Changes to a nanobody directed at the acetolactate synthase small subunit

The target is the acetolactate synthase small subunit from Spirochaetota, or possibly one domain of it.

Target sequence: MKHVLSLIVENHEGVLSRIARLFDGRDYRLESLMTSATDEPETSRMTLVVSGAMAAIEKVEKQLCKLIDVIEVDVVHDAAATR

Starting nanobody (the binder), numbered sequentially along the chain: DVQLVESGGGLVNPGGSLRLSCAASGRTFSTAVMGWFRQAPGKEREFVVAIRSNGRTKDAVSLEGRFTISRDNAKNTVYLQINSLRPEDTAVYYCASSESRSLRRLIEGDDDDYWGQGTLVTVSS

Backbone model:
Amino acid sequence: MKHVLSLIVENHEGVLSRIARLFDGRDYRLESLMTSATDEPETSRMTLVVSGAMAAIEKVEKQLCKLIDVIEVDVVHDAAATR
Amino acid sequence: DVQLVESGGGLVNPGGSLRLSCAASGRTFSTAVMGWFRQAPGKEREFVVAIRSNGRTKDAVSLEGRFTISRDNAKNTVYLQINSLRPEDTAVYYCASSESRSLRRLIEGDDDDYWGQGTLVTVSS
Repeated sequence: MKHVLSLIVENHEGVLSRIARLFDGRDYRLESLMTSATDEPETSRMTLVVSGAMAAIEKVEKQLCKLIDVIEVDVVHDAAATR
Repeated sequence: DVQLVESGGGLVNPGGSLRLSCAASGRTFSTAVMGWFRQAPGKEREFVVAIRSNGRTKDAVSLEGRFTISRDNAKNTVYLQINSLRPEDTAVYYCASSESRSLRRLIEGDDDDYWGQGTLVTVSS
């Protein structure tokens, strides 16, 4: 089952790598990662497509919230029905 | 033109608790990232905990949640609650502010951050 996470992050060297490492060897898999601009020049929006059970996705949301570079994390609920 | 004044430091027993305050004056901090740092004798200053303008907090993983930050934007004040105090927590505690909204830059200490003069916390044997 695929889920979409929308993040606002600080634009710093290594932020992509730090986020991607959270998905190594876990019960969930990072299927895609897309970045785009925000209204703030020092931040970016990251859209993550993640496969896994909903309980595992809630855990990854909490782990993302602990990262220094991560400002906001939102789970896009409707994506759970999309393949 | 921003001033930060820490208070609440003192001598405490091991296992005790202490609440530090950081009053800000000058420009508003409603959009600022605020943080607490500490420096023990003979050691480099280290990050303790911070709070973003959206209320989200980040703490140093090594401190295992014994340090909690809170913010009262109406009073331009941040607080540091320290629990289960240990002798290794003895340090000068500093309040800091960054208007860049970047927590990473505040932690790395390379920009135009504002710093208080510090308040000493001594944990007795």

All structures here are computed, so every effect on binding is a prediction rather than a measurement.

The first variant combines V33I in CDR1 with S102F and I107V in CDR3, and is predicted to bind more tightly than the starting design. S102 hydrogen-bonds to target E10 and H12, whereas F102 lays its ring against target E10, N11, H12 and E42. Position 33 makes no consistent contact with either side chain, and V107 rests on target I68 as I107 does. Elsewhere, binder F47, N54 and R56 gain contacts with target I68, E40 and I71, respectively, while binder R105 leaves target H12. The gain cannot be assigned to one change, and all three carry forward as the running best.

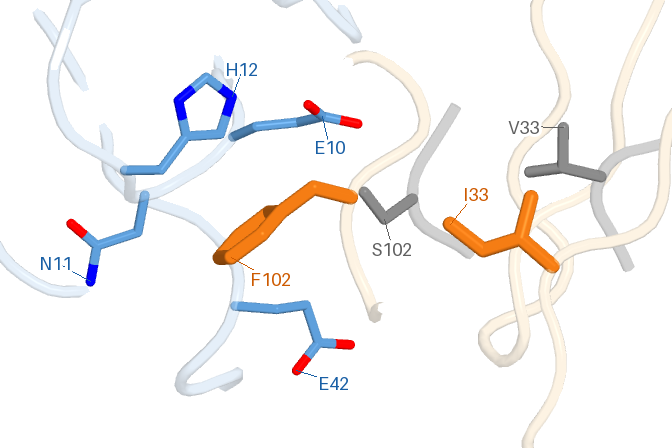
S102F and V33I near target E10, N11, H12 and E42, with old side chains in gray, new ones in orange and target residues in blue. Throughout, dashed lines are the polar contacts of just the one model drawn; the text goes by what most predictions agree on, which may be fewer bonds.

Reversing one of them with F102S leaves predicted binding essentially unchanged. Serine gives up the ring's packing but recovers the hydrogen bonds to target E10 and H12. The two kinds of contact appear to be worth about the same, so F102 alone is unlikely to explain the preceding gain. The running best keeps F102.

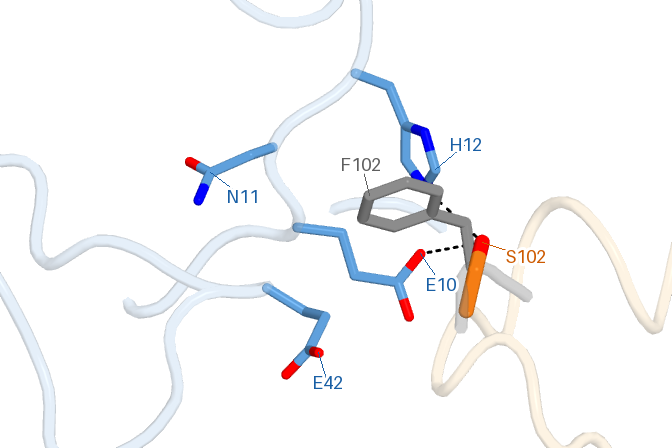
F102S beside target E10, N11, H12 and E42.

With L103I in CDR3, the nanobody is predicted to bind more tightly. Both residues hydrogen-bond through their backbone to target E10 and sit against target I68, but isoleucine also packs against E10. Its branch lies closer to the backbone, which may fill this space better. Binder R52 also moves from target I71 to T43 and gains a salt bridge with E40, while binder R56 reaches target I8. I103 joins the running best.

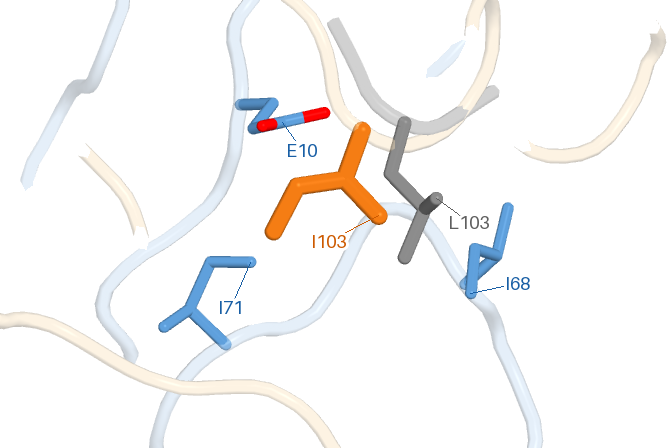
L103I with target E10, I68 and I71.

A variant carrying N54H and T57M in CDR2 along with I103R is predicted to bind far more weakly. In the running best, N54 hydrogen-bonds to target D39 and E40, T57 only grazes target I71, and I103 lies against target I68. The variant cannot be placed reliably on the target. A charged arginine beside nonpolar I68 is a plausible cause, as is disruption of the N54 hydrogen bonds, but the effects are not separable.

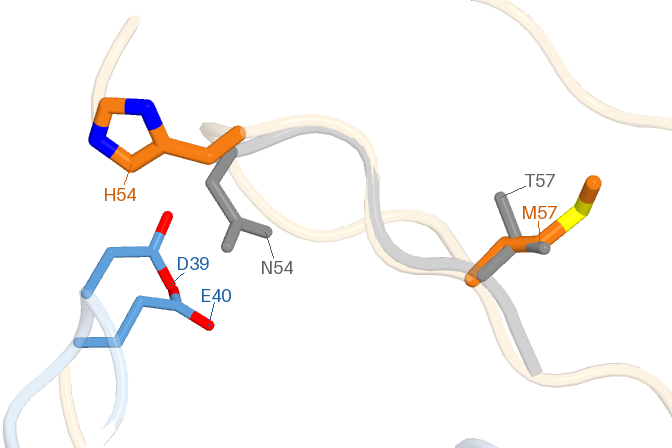
N54H and T57M near target D39 and E40, overlaid on the earlier design's pose.

K58F, in CDR2, gives much weaker predicted binding. K58 hydrogen-bonds to the backbone of target C65, L67 and V70, and its carbon chain runs along I68, V70 and I71. A lysine amine suits such a cluster of backbone oxygens, to which phenylalanine can donate no hydrogen bond. That loss probably explains why no dependable binding position emerges.

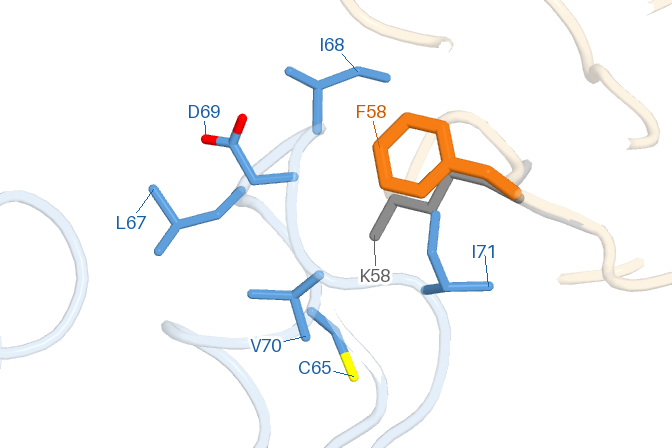
K58F with target C65, L67, I68, D69, V70 and I71, overlaid on the earlier design's pose.

The I33T variant is predicted to bind far more weakly. I33 only brushes target E10, and T33 has no consistent contact, so direct contacts do not explain an effect this large. Binder R52 stops packing against target E10 and T43, and binder R56 leaves target I8. The larger, nonpolar isoleucine may therefore act indirectly, by supporting CDR2.

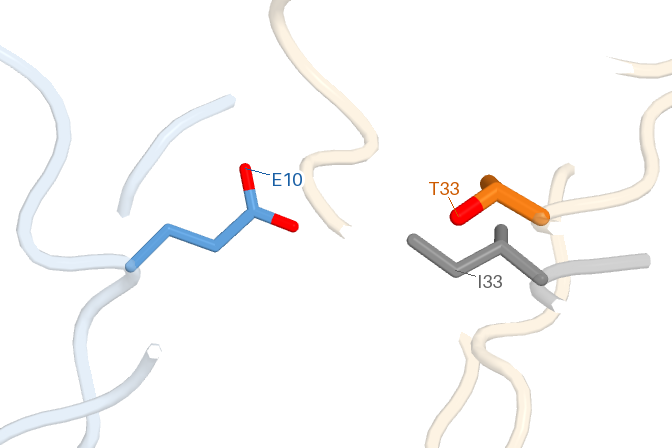
I33T near target E10.

Together, F102Y, I103Y and R104K in CDR3 yield a design predicted to bind much more weakly, and its placement is uncertain. In the running best, R104 forms a salt bridge with target D69, hydrogen-bonds through its backbone to E10, and packs against H12, I68 and the like-charged R18. Lysine keeps the charge but lacks arginine's broad, flat end. The tyrosines also add bulk, particularly at 103 beside target I68, so any of the changes could be responsible.

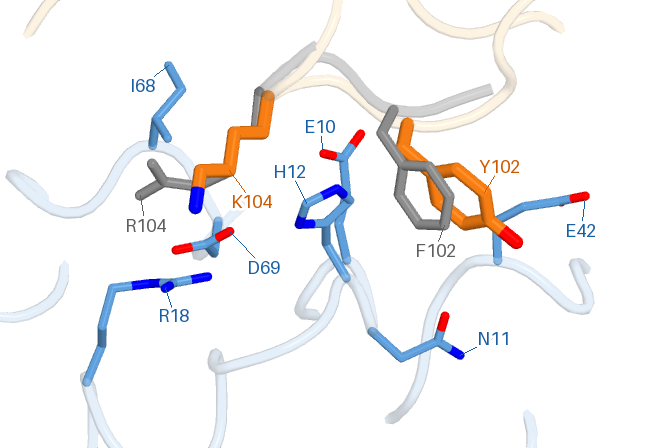
R104K and F102Y with target E10, N11, H12, R18, E42, I68 and D69, overlaid on the earlier design's pose.

Combining R52Q in CDR2 with R105L and V107L in CDR3 leads to far weaker predicted binding. R52 forms salt bridges with target E10, E40 and E42, which neutral glutamine cannot reproduce. R105 and V107 have more limited roles, touching target H12 and I68, respectively. The lost charge at 52 is a reasonable suspect, but it is not tested alone, and the model finds no convincing arrangement for this complex.

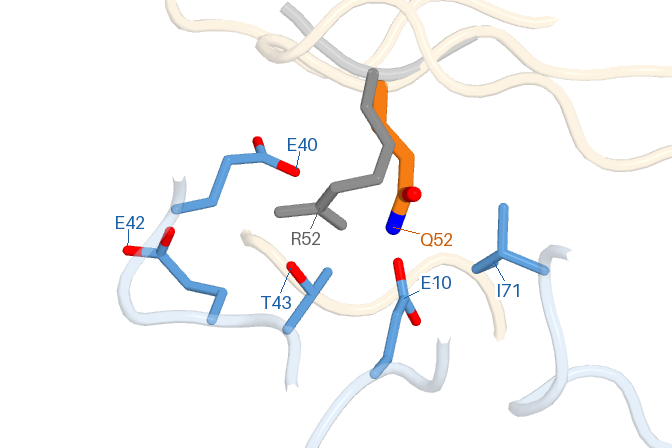
R52Q with target E10, E40, E42, T43 and I71, overlaid on the earlier design's pose.

The variant with R52A, K58Y and R104S is predicted to bind far more weakly. It removes the side chains that engage the target's glutamates, its backbone around C65 to V70, and its D69, respectively. With positive charge gone from all these sites, the lack of a well-defined complex is understandable, although the share of each change is unknown.

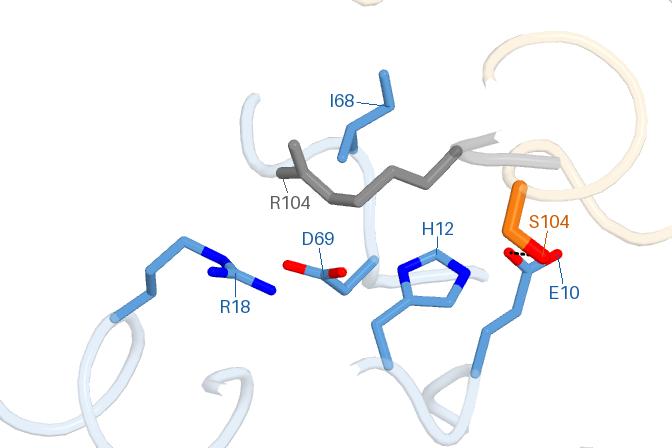
R104S with target E10, H12, R18, I68 and D69.

When R101L, F102S and R104I are made together in CDR3, the nanobody is predicted to bind much more weakly and has no reliable orientation. Nonpolar residues replace the arginines that pair with target E42 and D69. Because F102S alone was neutral in an earlier background, the arginine changes are the likelier cause.

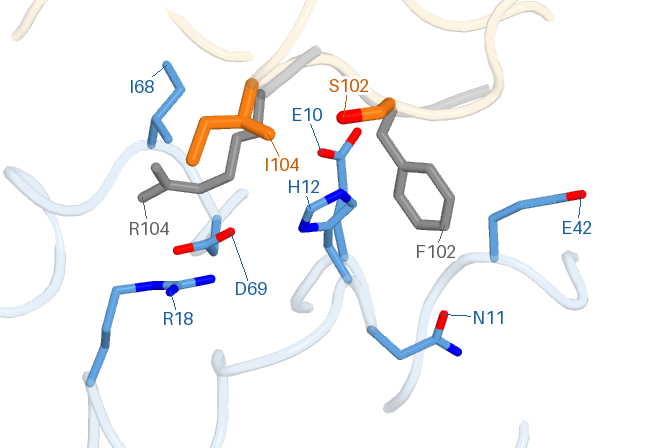
R104I and F102S with target E10, N11, H12, R18, E42, I68 and D69, overlaid on the earlier design's pose.

R56K, in CDR2, is predicted to bind more weakly than the running best. R56 forms salt bridges with target D39, E40 and E72 while lying against I8 and I71. Lysine retains only the contacts with E72 and I71. Charge alone seems insufficient here, probably because arginine's longer reach and forked end can span several acidic side chains.

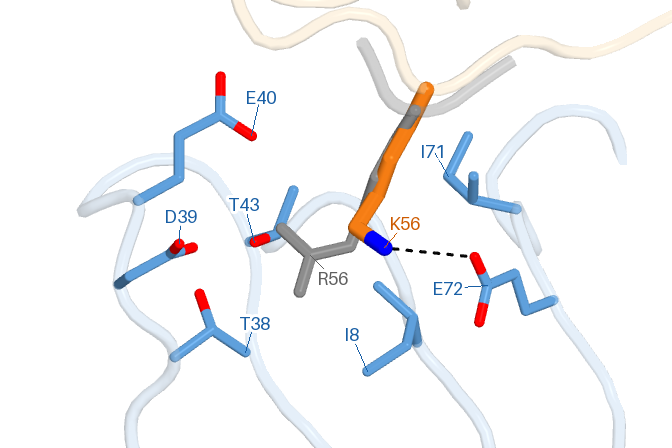
R56K with target I8, T38, D39, E40, T43, I71 and E72.

For I33F, N54R and T57S in combination, predicted binding is far weaker, and the model cannot settle on a complex. Arginine might seem suited to target D39 and E40, but it is much longer than the N54 that hydrogen-bonds to them, and binder R56 already pairs with both. Phenylalanine may also crowd position 33, while T57 has little contact to lose. These explanations remain tentative because no change is isolated.

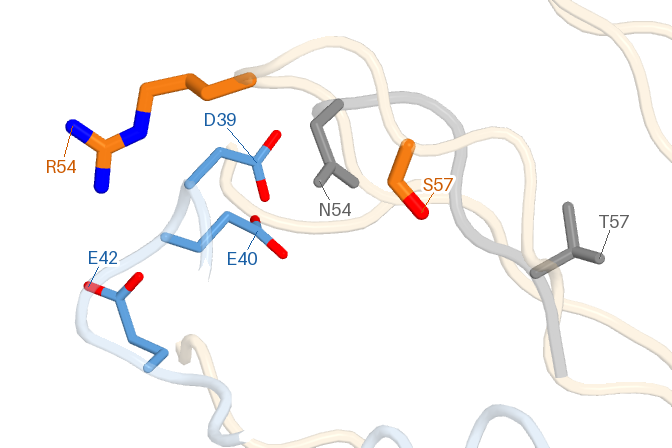
N54R and T57S near target D39, E40 and E42, overlaid on the earlier design's pose.

The R56S variant is predicted to bind far more weakly, with no trustworthy placement. Serine has neither the charge to pair with target D39, E40 and E72 nor the length to cover I8 and I71. The penalty exceeds that of lysine, suggesting that the contacts lysine retains are valuable.

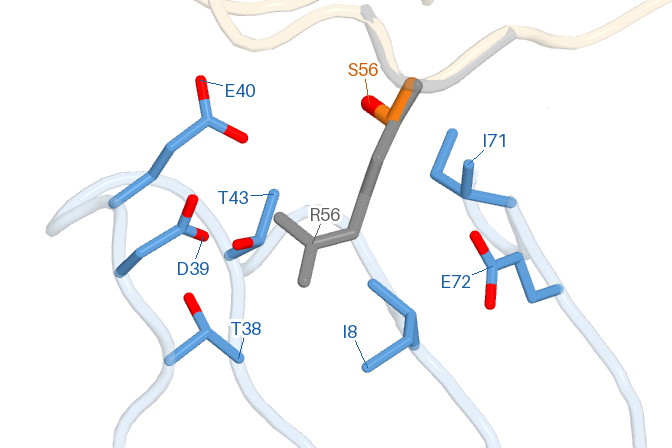
R56S with target I8, T38, D39, E40, T43, I71 and E72, overlaid on the earlier design's pose.

F102N results in weaker predicted binding. The ring's packing against target E10, H12 and E42 gives way to glancing contact with E10, N11 and H12, and binder R52 and R104 also lose some packing. Asparagine apparently supplies neither the surface of phenylalanine nor the hydrogen bonds of serine, so polarity alone does not suffice.

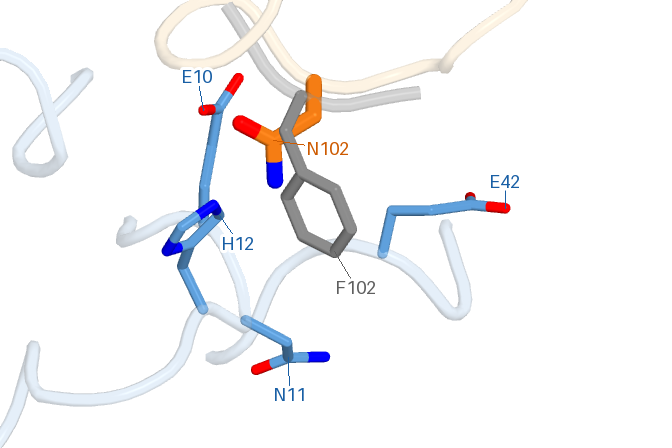
F102N beside target E10, N11, H12 and E42.

With R56N, the design is predicted to bind much more weakly, and its position on the target is unresolved. Asparagine can donate hydrogen bonds, but it is short and neutral, and cannot replace the salt bridges to target D39, E40 and E72. As with serine, the result points to a need for both length and positive charge.

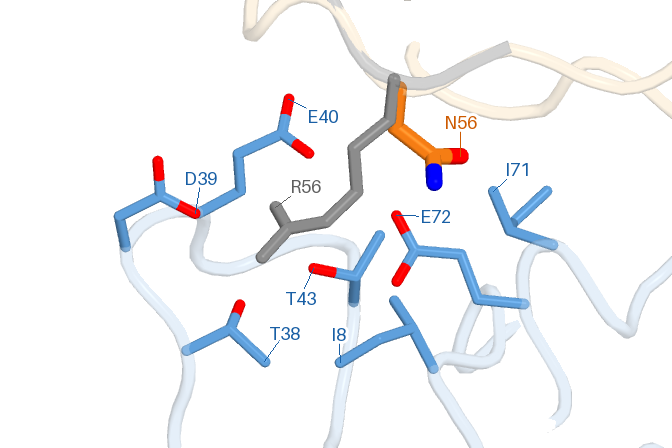
R56N with target I8, T38, D39, E40, T43, I71 and E72, overlaid on the earlier design's pose.

R104W is predicted to bind far more weakly. Tryptophan offers a flat surface and removes the positive charge near target R18, but it forfeits the salt bridge with D69 and may be too wide for the space between H12 and I68. No credible complex is obtained. This single change indicates that R104 matters in its own right, despite the like charge nearby.

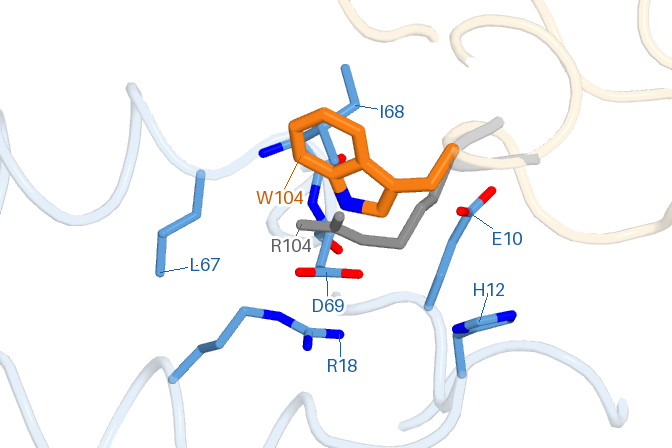
R104W with target E10, H12, R18, L67, I68 and D69, overlaid on the earlier design's pose.

Changing CDR2 by S53L gives a variant predicted to bind more weakly. S53 makes only marginal contact with target E40, and leucine finds no consistent partner. Its neighbor, binder R52, loses packing against target E10 and T43, so the larger side chain may disturb the loop without contributing anything itself.

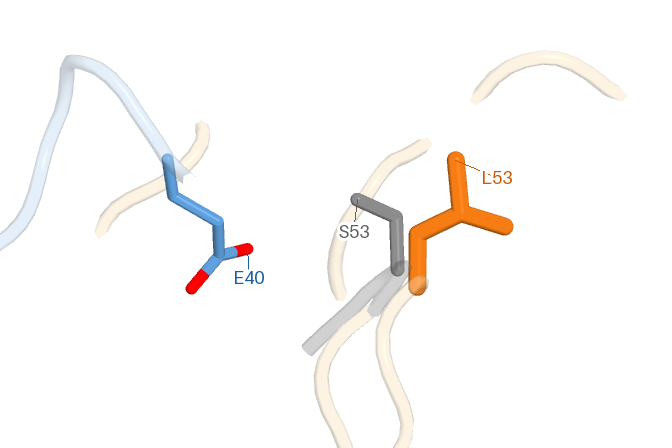
S53L near target E40.

The R52Y variant is predicted to bind far more weakly. Tyrosine hydrogen-bonds to target E10 and packs against E10 and I71, but the salt bridges with E10, E40 and E42 disappear. Binder R56 also loses target D39 and I71, and binder I103 no longer packs against E10. A neutral hydrogen bond appears to be a poor substitute for a positive charge among these glutamates.

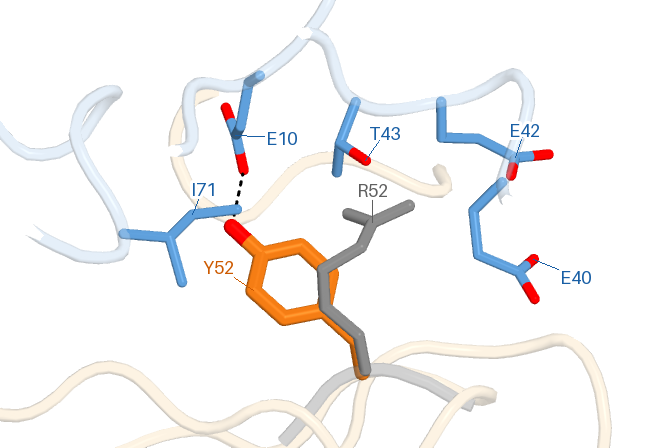
R52Y with target E10, E40, E42, T43 and I71.

The best design overall carries V33I, S102F, L103I and I107V. It is predicted to bind far more tightly than the starting nanobody, with moderate confidence in the modeled interface.

Final sequence: DVQLVESGGGLVNPGGSLRLSCAASGRTFSTAIMGWFRQAPGKEREFVVAIRSNGRTKDAVSLEGRFTISRDNAKNTVYLQINSLRPEDTAVYYCASSESRFIRRLVEGDDDDYWGQGTLVTVSS

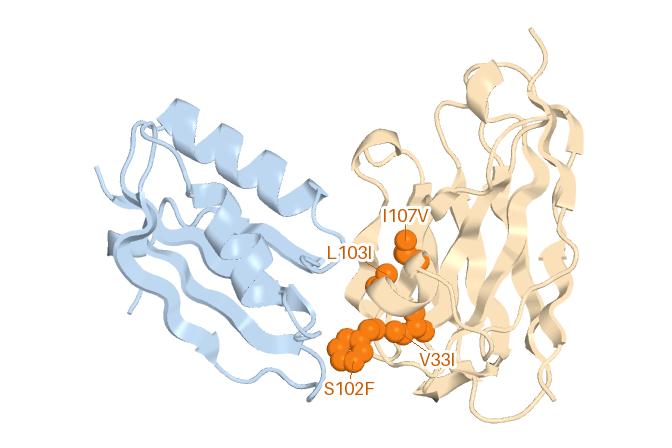
The whole final complex, with the target in pale blue, the binder in pale orange and side chains that differ from the start as orange spheres.

For this target, the predictions favor long, positively charged binder side chains at specific sites. Arginine is preferred at 52 for target E10, E40 and E42, at 56 for D39, E40 and E72, and at 104 for D69, while lysine at 58 suits the backbone of C65, L67 and V70. Binder N54 and R101 also engage the acidic loop from D39 to E42, although neither is tested alone.

Around these polar contacts, the predictions favor close nonpolar packing on target I68, with isoleucine preferred to leucine at binder 103 and further contact from binder F47 and V107. Position 102 accepts either a phenylalanine that packs or a serine that hydrogen-bonds. Isoleucine at 33 and a small serine at 53 appear to support CDR2 indirectly. The changes to avoid, on these predictions, are aromatic replacements at 52, 58 and 104, shorter or neutral residues at 56, threonine at 33, leucine at 53 and asparagine at 102.